Binding a loop-rich site on a phage DUF4183 protein

A surface made largely of loops sets a mixed chemical problem: its exposed aromatic rings offer nonpolar contact, while the backbone groups between them need hydrogen bonds from either water or a partner. Here that surface belongs to a DUF4183 domain-containing protein from an uncultured Caudovirales phage, and the partner is a 71-residue helical minibinder. Every structure and binding effect described is computed, not measured.

The target, possibly one domain of the full protein: MAVFLSPFGGAGWQFFNNDGTVLWGGKIYTYAAGTNTPQATYTTSAGSIAHTNPIILNSAGRVSTGEIWLLSTSAYKFVLNTSADVLIATYDNVWGIGAAGGSEAITPIIYNATGTGSQTTFGLGSTPTNENLTNIYINGVYQQKNTYLLSGANLVFSTAPPVTSLIEVSFT

The starting binder: SEAEIERLRQQIALVAQIYRGRLSQLRKHLERTGGDPEVLASIEAQGRRMVRHLQILRRQLREAERELARQ

In silico complex, binder last:
Amino acid sequence: MAVFLSPFGGAGWQFFNNDGTVLWGGKIYTYAAGTNTPQATYTTSAGSIAHTNPIILNSAGRVSTGEIWLLSTSAYKFVLNTSADVLIATYDNVWGIGAAGGSEAITPIIYNATGTGSQTTFGLGSTPTNENLTNIYINGVYQQKNTYLLSGANLVFSTAPPVTSLIEVSFT
Amino acid sequence: SEAEIERLRQQIALVAQIYRGRLSQLRKHLERTGGDPEVLASIEAQGRRMVRHLQILRRQLREAERELARQ
């Protein structure tokens, strides 16, 4: 069963009561979105061992296994309560990270431009989120990352691309 | 489709709400403890996860908007 990381409750997330004290023994109830029907969450990326429901927070106010994994095809309702079952928060219609819209695929944005022989700065129209996933080609030739800089939404070449050259940028 | 765009906007709002919903309790905790380094590190890690999730959603929203505009 494919599972995605929860945007809620993992990565060393420490929970607190409304007064700022550590939420020792706090409870995270997990339901199918829009319902009170229990829906399982999982302790690892293998999706094989379910958390208890509710998930009971340890003395540090954390999920003891460190992560909450959500079924890839399902939306969840989370209810966060104190150890005495007093409501702190409800978050409904939550999907795992990467599951929004169903398919997991990340489609890069493609930017195209033509070199002028003198222009070094090109506006991409949006800010790349990860330089390591940005790929730049001039006339189909991959450009090493030390030949350009990304500054906000701007791509700045060390050397202006030749006149008439075809610039293609794949970025996220 | 317009329905897909609305769904993506709702998910973006929800992710932001999850992050903001923590801030009140967190500020109170930091006031009580004076900014425990382990708590600050946890906040940064969670912040990075939320930022990445929002970036994925915003990219999906931009593509959905572009596709609708082509129609």
């Amino acid at each position: 069963m494919a599972v995605f990381l929860s945007p809620f409750g993992g990565a060393g997330w420490q929970f607190f009561n409304n007064d700022g004290t550590v939420l020792w023994g706090g409870k995270i109830y997990t339901y199918a979105a829009g319902t009170n029907t229990p829906q399982a969450t999982y302790t690892t990326s293998a999706g094989s061992i379910a958390h208890t429901n509710p998930i009971i927070l340890n003395s540090a106010g954390r999920v003891s296994t460190g992560e909450i994994w959500l079924l890839s095809t399902s939306a969840y309702k989370f209810v966060l309560n104190t150890s005495a079952d007093v409501l702190i928060a409800t978050y409904d219609n939550v999907w795992g990270i990467g599951a929004a819209g169903g398919s997991e695929a990340i489609t890069p944005i493609i930017y195209n431009a033509t070199g002028t022989g003198s222009q070094t700065t090109f506006g991409l129209g949006s800010t790349p989120t990860n330089e390591n996933l940005t790929n730049i080609y001039i006339n189909g030739v991959y450009q090493q990352k030390n030949t350009y800089l990304l500054s906000g939404a701007n791509l700045v070449f060390s050397t202006a691309p030749p006149v008439t050259s075809l610039i293609e940028v794949s970025f996220t | 489709s317009e329905a897909e765009i609305e769904r993506l906007r709702q998910q973006i709002a929800l992710v932001a709400q999850i992050y903001r919903g923590r801030l009140s309790q967190l500020r109170k905790h930091l006031e009580r403890t004076g900014g425990d380094p382990e708590v600050l590190a946890s906040i940064e890690a969670q912040g990075r996860r939320m930022v990445r999730h929002l970036q994925i959603l915003r990219r999906q929203l931009r593509e959905a908007e572009r596709e609708l505009a082509r129609q």

The binder's first helix runs past the target's Trp95, Val94, Tyr91, Phe8 and Trp13 to the loop from Phe16 to Gly20. Its second helix meets Pro7, Trp13 and Ile97. Each variant is made from the best design so far, called the parent sequence, and is compared with it. All edits are in the binder.

Changing arginine 22 to glutamine, in the first helix, gives a predicted gain. Arginine lies against the target's Trp13 and hydrogen-bonds to the Gln14 backbone. Glutamine keeps the ring contact, though not the bond in this model, and the binder resettles so that its Tyr19 also reaches Trp13. A shorter, neutral side chain may leave more room around the ring. The edit is carried forward.

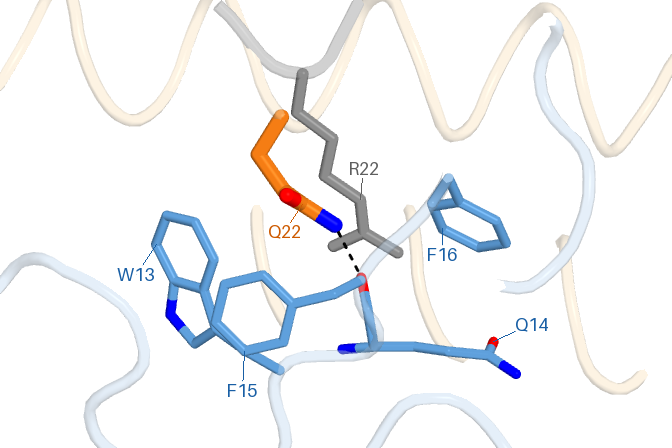
Arginine 22 to glutamine near target Trp13, Gln14 and Phe16, with the old side chain gray, the new one orange and target residues blue. Here and below, any dashes link polar atoms that lie close in one sampled model; only those that persist from model to model count as bonds in the text.

Valine 15 to alanine, together with glutamate 38 to tryptophan, ranks worse. Alanine gives up the first helix's valine contact with target Pro7, and tryptophan, in place of a residue with no lasting contact, only grazes target Arg62. The binder moves, making some new contacts but drawing its Ile56 and Leu57 away from target Ile97. Lost nonpolar contact is a plausible cause, though the two edits cannot be separated. Both are dropped.

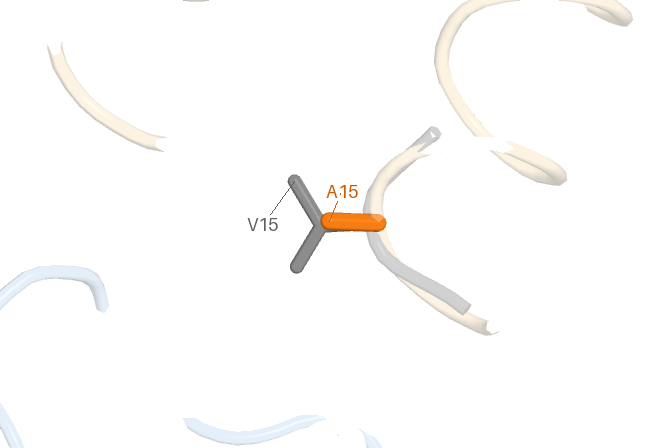
Valine 15 to alanine, with no target residue near enough to draw.

The pairing of lysine 28 to tyrosine with glutamine 55 to glutamate brings a large predicted loss. Lysine, in the first helix, donates a hydrogen bond to the target's Asn18 backbone, whereas tyrosine merely brushes that loop. The binder's Gln11 also loses its bond to the target's Asn93 backbone. Position 55 has no stable contact in either form, which points toward the tyrosine without proving it responsible. The parent sequence stands.

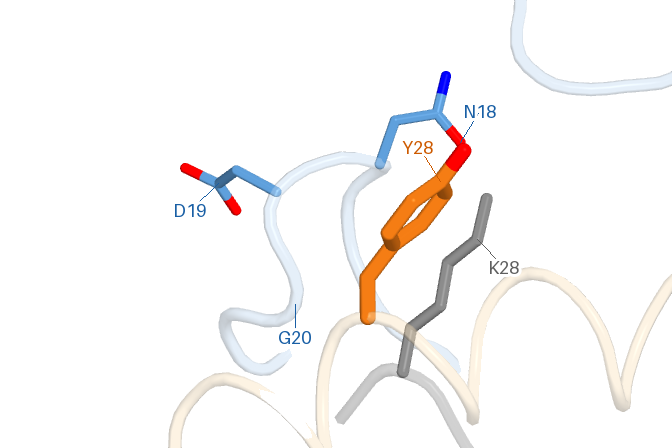
Lysine 28 to tyrosine beside target Asn18, Asp19 and Gly20.

With histidine 29 to tryptophan, the design ranks far worse. This first-helix histidine touches target Phe16 and Gly20 and hydrogen-bonds to the Gly20 backbone. Tryptophan touches both but forms no bond, and the displaced binder loses the contact between its Leu26 and Phe16. The larger ring apparently cannot present its NH where histidine does, and it is not kept.

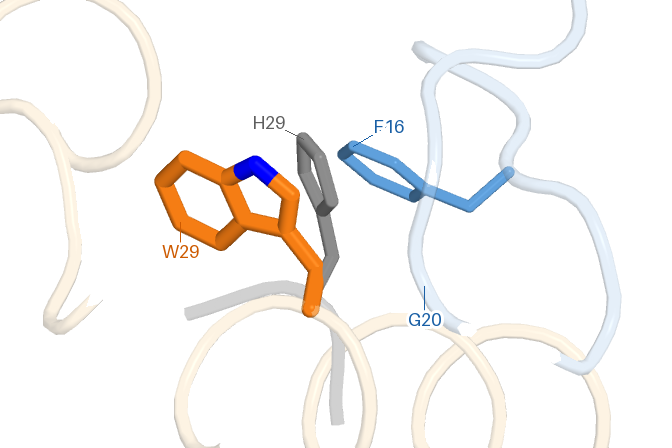
Histidine 29 to tryptophan beside target Phe16 and Gly20.

In the second helix, histidine 53 to glutamine ranks better. Both side chains rest against target Pro7 and Ile97. The difference appears nearby, where the binder's Gln46 gains a hydrogen bond to target Trp13, so the flexible glutamine may help the helix seat itself. This variant becomes the parent sequence.

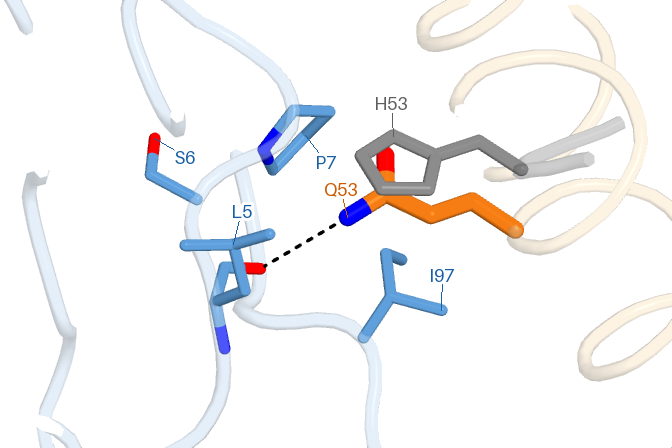
Histidine 53 to glutamine among target Leu5, Ser6, Pro7 and Ile97.

A predicted gain follows from glutamine 25 to leucine combined with arginine 59 to histidine. In the first helix, glutamine at this stage touches only target Phe16, while leucine reaches Asn18 as well. In the second, histidine gives up arginine's contact with target Gly101. A nonpolar side chain plausibly suits the Phe16 ring, but the credit belongs to the pair, and both are retained.

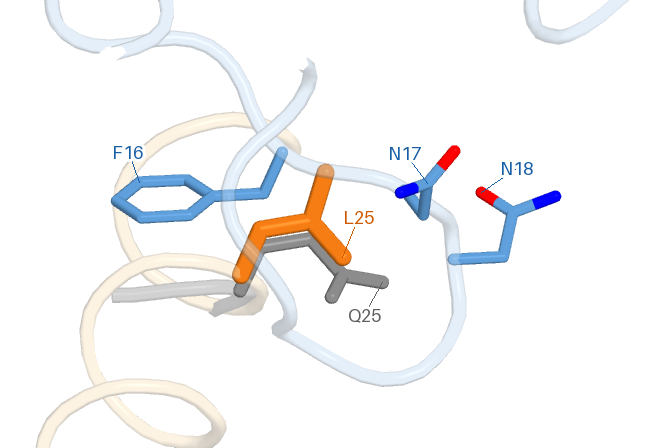
Glutamine 25 to leucine near target Phe16, Asn17 and Asn18.

Methionine 50 to leucine with arginine 58 to leucine ranks far worse. Neither of the original second-helix residues has a persistent target contact. Leu50 now meets target Pro7 and Trp13, Leu58 meets target Leu133, and new hydrogen bonds form elsewhere. These added contacts do not explain the result, and the variant is set aside.

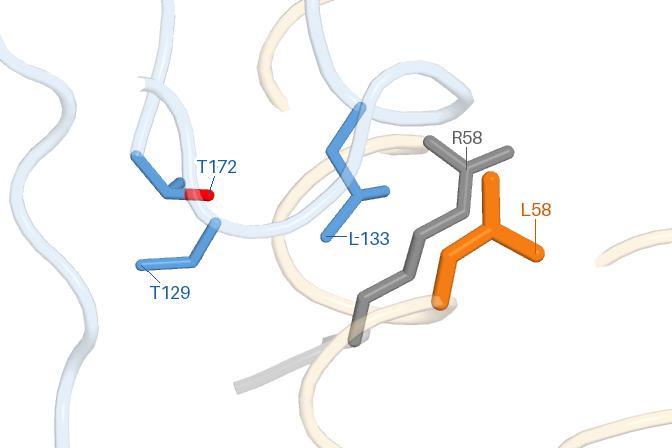
Arginine 58 to leucine near target Thr129, Leu133 and Thr172.

Replacing glycine 21 with lysine yields a predicted gain. Glycine makes no lasting contact from its place in the first helix, whereas lysine extends to hydrogen-bond with target Asn18 as the binder adjusts its position. Lysine also favors a helix more than glycine does, so both effects may contribute. It joins the parent sequence.

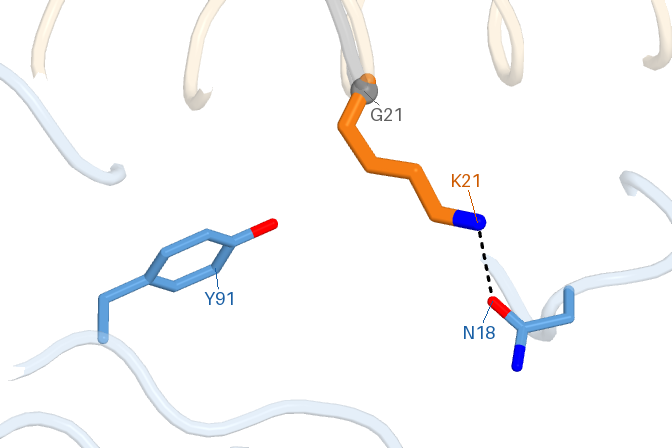
Glycine 21 to lysine near target Asn18 and Tyr91.

For leucine 26 to phenylalanine, the result is a predicted loss. Either first-helix side chain contacts target Phe16, but with phenylalanine the bond from binder Gln46 to target Trp13 disappears. The bigger ring finds no additional partner and may disturb the fit nearby. Leucine stays.

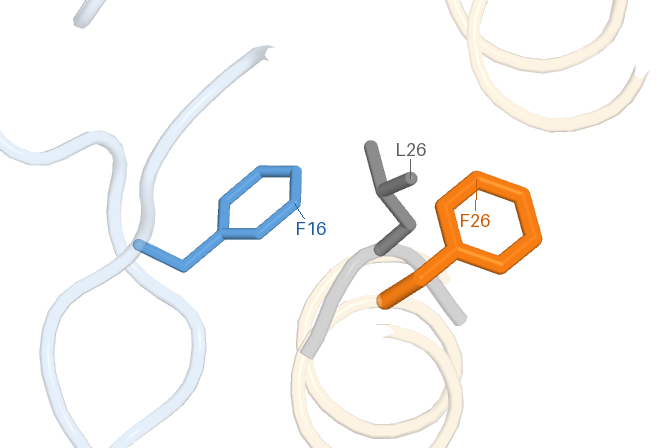
Leucine 26 to phenylalanine beside target Phe16.

Leucine 25 to glutamine and glutamine 53 to histidine, which restore two starting residues, together rank worse. Gln25 touches target Phe16 and Asn18 just as leucine does, so reach alone does not distinguish them. His53 keeps target Ile97 but loses Pro7, which the binder's Tyr19 now meets. The result agrees with the earlier gains without apportioning them, and the parent sequence is unchanged.

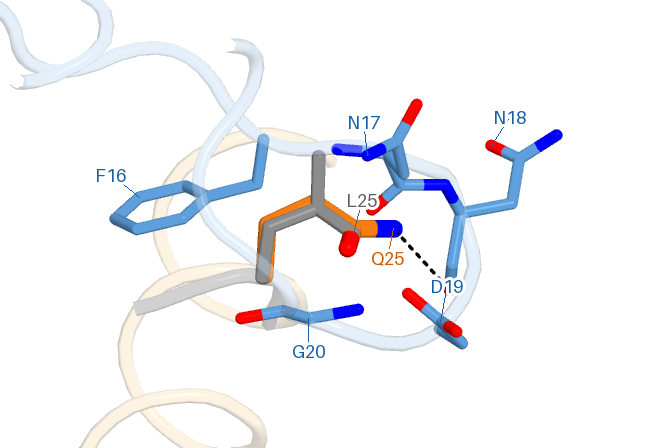
Leucine 25 to glutamine along the target loop from Phe16 to Gly20.

Isoleucine 18 to phenylalanine also ranks worse. From the first helix, isoleucine fits among the target's aromatic Phe8, Trp13 and Tyr91. Phenylalanine keeps Phe8 and Tyr91 but trades Trp13 for Pro7 and Val94. In the altered arrangement, binder Gln46 leaves Trp13 and binder Gln53 leaves Pro7, suggesting that the ring pushes the second helix aside. Isoleucine is kept.

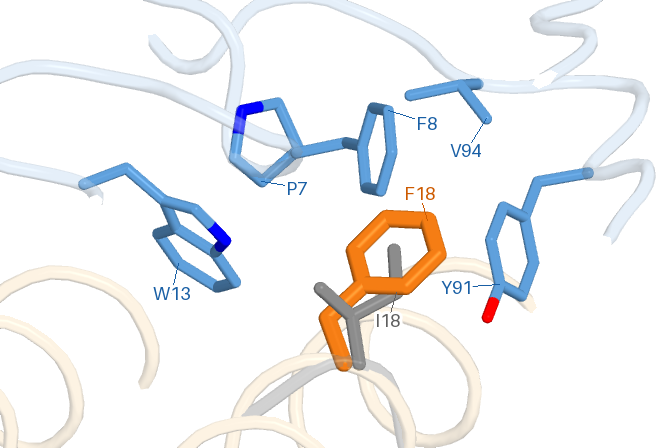
Isoleucine 18 to phenylalanine among target Pro7, Phe8, Trp13, Tyr91 and Val94.

A large predicted loss accompanies glutamine 22 to phenylalanine. In the current parent sequence, glutamine both touches target Trp13 and hydrogen-bonds to the Gln14 backbone. Phenylalanine contacts Trp13 and Phe16 but cannot make that bond, and binder Gln46 loses its bond to Trp13. Since glutamine also outranks arginine, the position seems to suit a modestly sized polar residue. The edit is discarded.

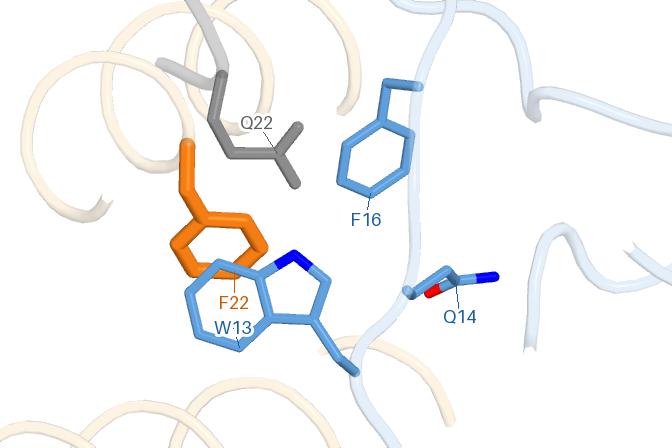
Glutamine 22 to phenylalanine near target Trp13, Gln14 and Phe16.

Glutamate 63 to arginine leaves the ranking about level. Glutamate, late in the second helix, has no regular partner, and arginine makes only glancing contact with target Glu104. The opposite charges probably meet too loosely to matter, and the edit is not adopted.

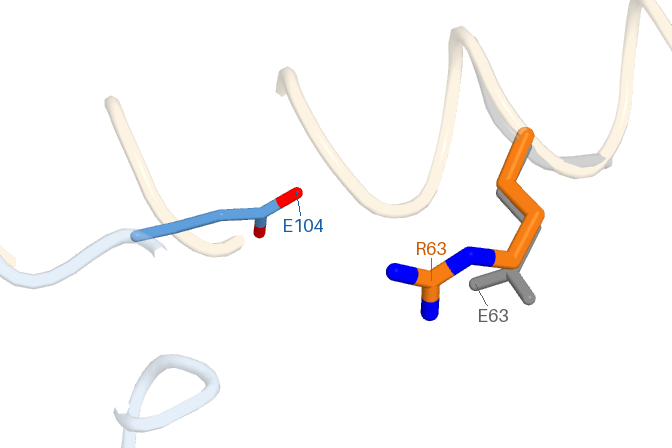
Glutamate 63 to arginine near target Glu104.

Glutamate 63 to aspartate produces no clear predicted change. Neither acid engages the target, so this position appears to tolerate differences in length as well as charge. Glutamate remains.

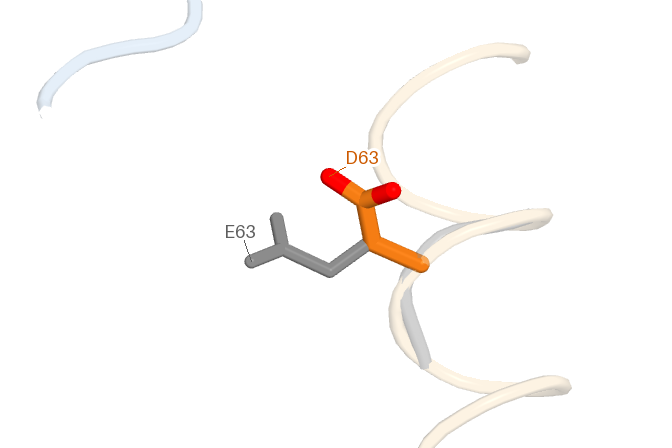
Glutamate 63 to aspartate, with no target residue within drawing range.

Next door in the binder, arginine 62 to lysine ranks about the same. The binder shifts, but the positive charge is conserved and neither residue holds a target contact. The parent sequence keeps arginine.

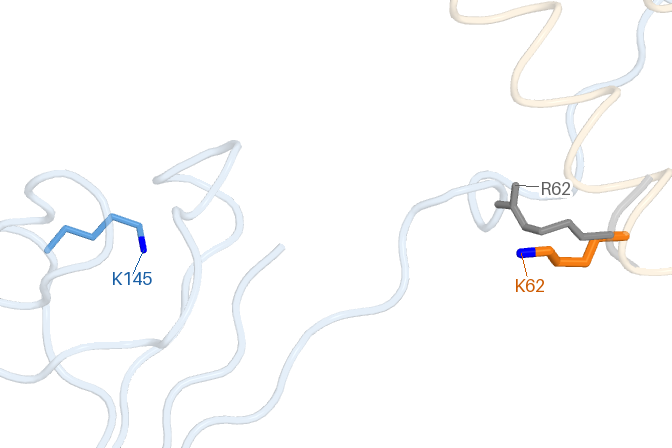
Arginine 62 to lysine near target Lys145.

Histidine 29 to leucine gives a predicted loss. Leucine preserves the contact with target Phe16 but cannot bond to the Gly20 backbone. Binder Arg32 picks up a bond there, while binder Lys28 loses its own to the target's Asn18 backbone. As with tryptophan, the result suggests that covering Phe16 is insufficient without histidine's well-placed polar group. Histidine is retained.

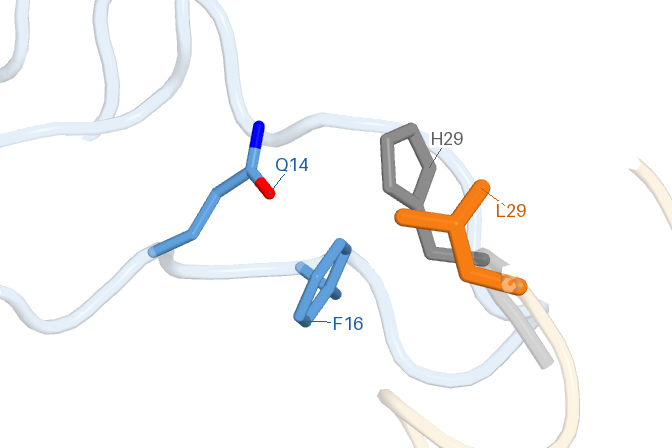
Histidine 29 to leucine near target Gln14 and Phe16.

The outcome of arginine 49 to glutamine is essentially neutral. Arginine, in the second helix, leans on target Ala11, while glutamine hydrogen-bonds to the Ala11 backbone and to Trp13 as the binder repositions. The new bonds may only repay the cost of shedding water. The edit is not carried forward.

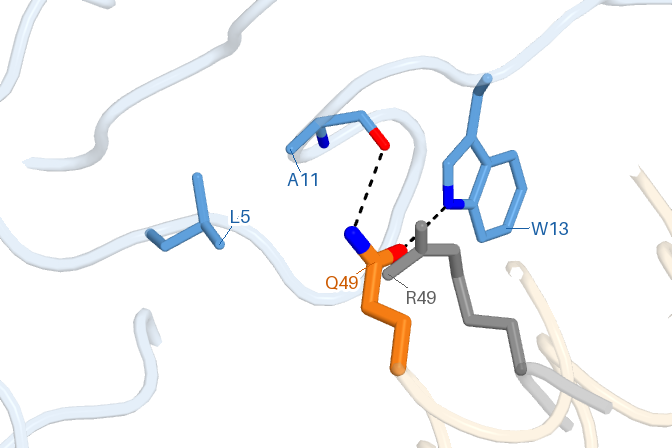
Arginine 49 to glutamine near target Leu5, Ala11 and Trp13.

The best design overall carries Lys21, Gln22, Leu25, Gln53 and His59. It ranks far better than the start, and its interface is predicted with confidence.

Its sequence: SEAEIERLRQQIALVAQIYRKQLSLLRKHLERTGGDPEVLASIEAQGRRMVRQLQILRHQLREAERELARQ

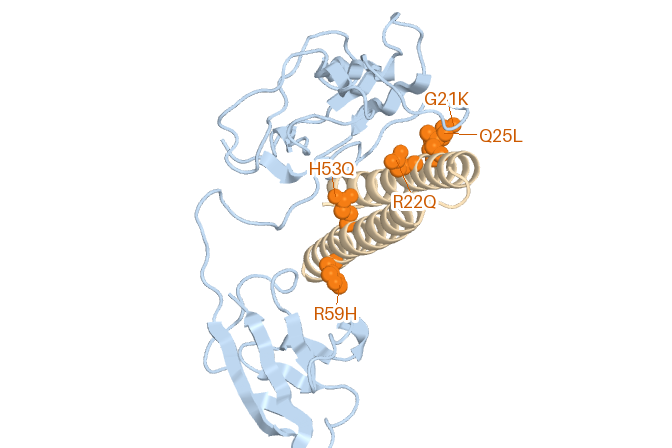
The final complex, with the target pale blue, the binder pale orange and side chains that differ from the start as orange spheres.

The predictions favor a binder that covers this target's nonpolar side chains with aliphatic residues of moderate size: Ile18 among target Phe8, Trp13 and Tyr91, and Leu25 and Leu26 against Phe16. Binder Val15 on Pro7, and Ile56 and Leu57 on Ile97, extend that cover, although none is tested alone. Glutamine is preferred at 22, beside target Trp13 and the Gln14 backbone, and at 53, against Pro7 and Ile97.

Around these contacts, the models favor hydrogen-bonding side chains. Binder Lys21, Lys28, His29 and Arg32 hold the target loop from Asn18 to Gly20, Gln11 bonds to the Asn93 and Trp95 backbone, and Gln46 bonds to Trp13. Binder positions 49, 62 and 63 tolerate the substitutions tried. What the predictions discourage is a bulky aromatic at 18, 22, 26 or 29, and probably at 28, or any trade of a backbone hydrogen bond at 22 or 29 for nonpolar contact alone.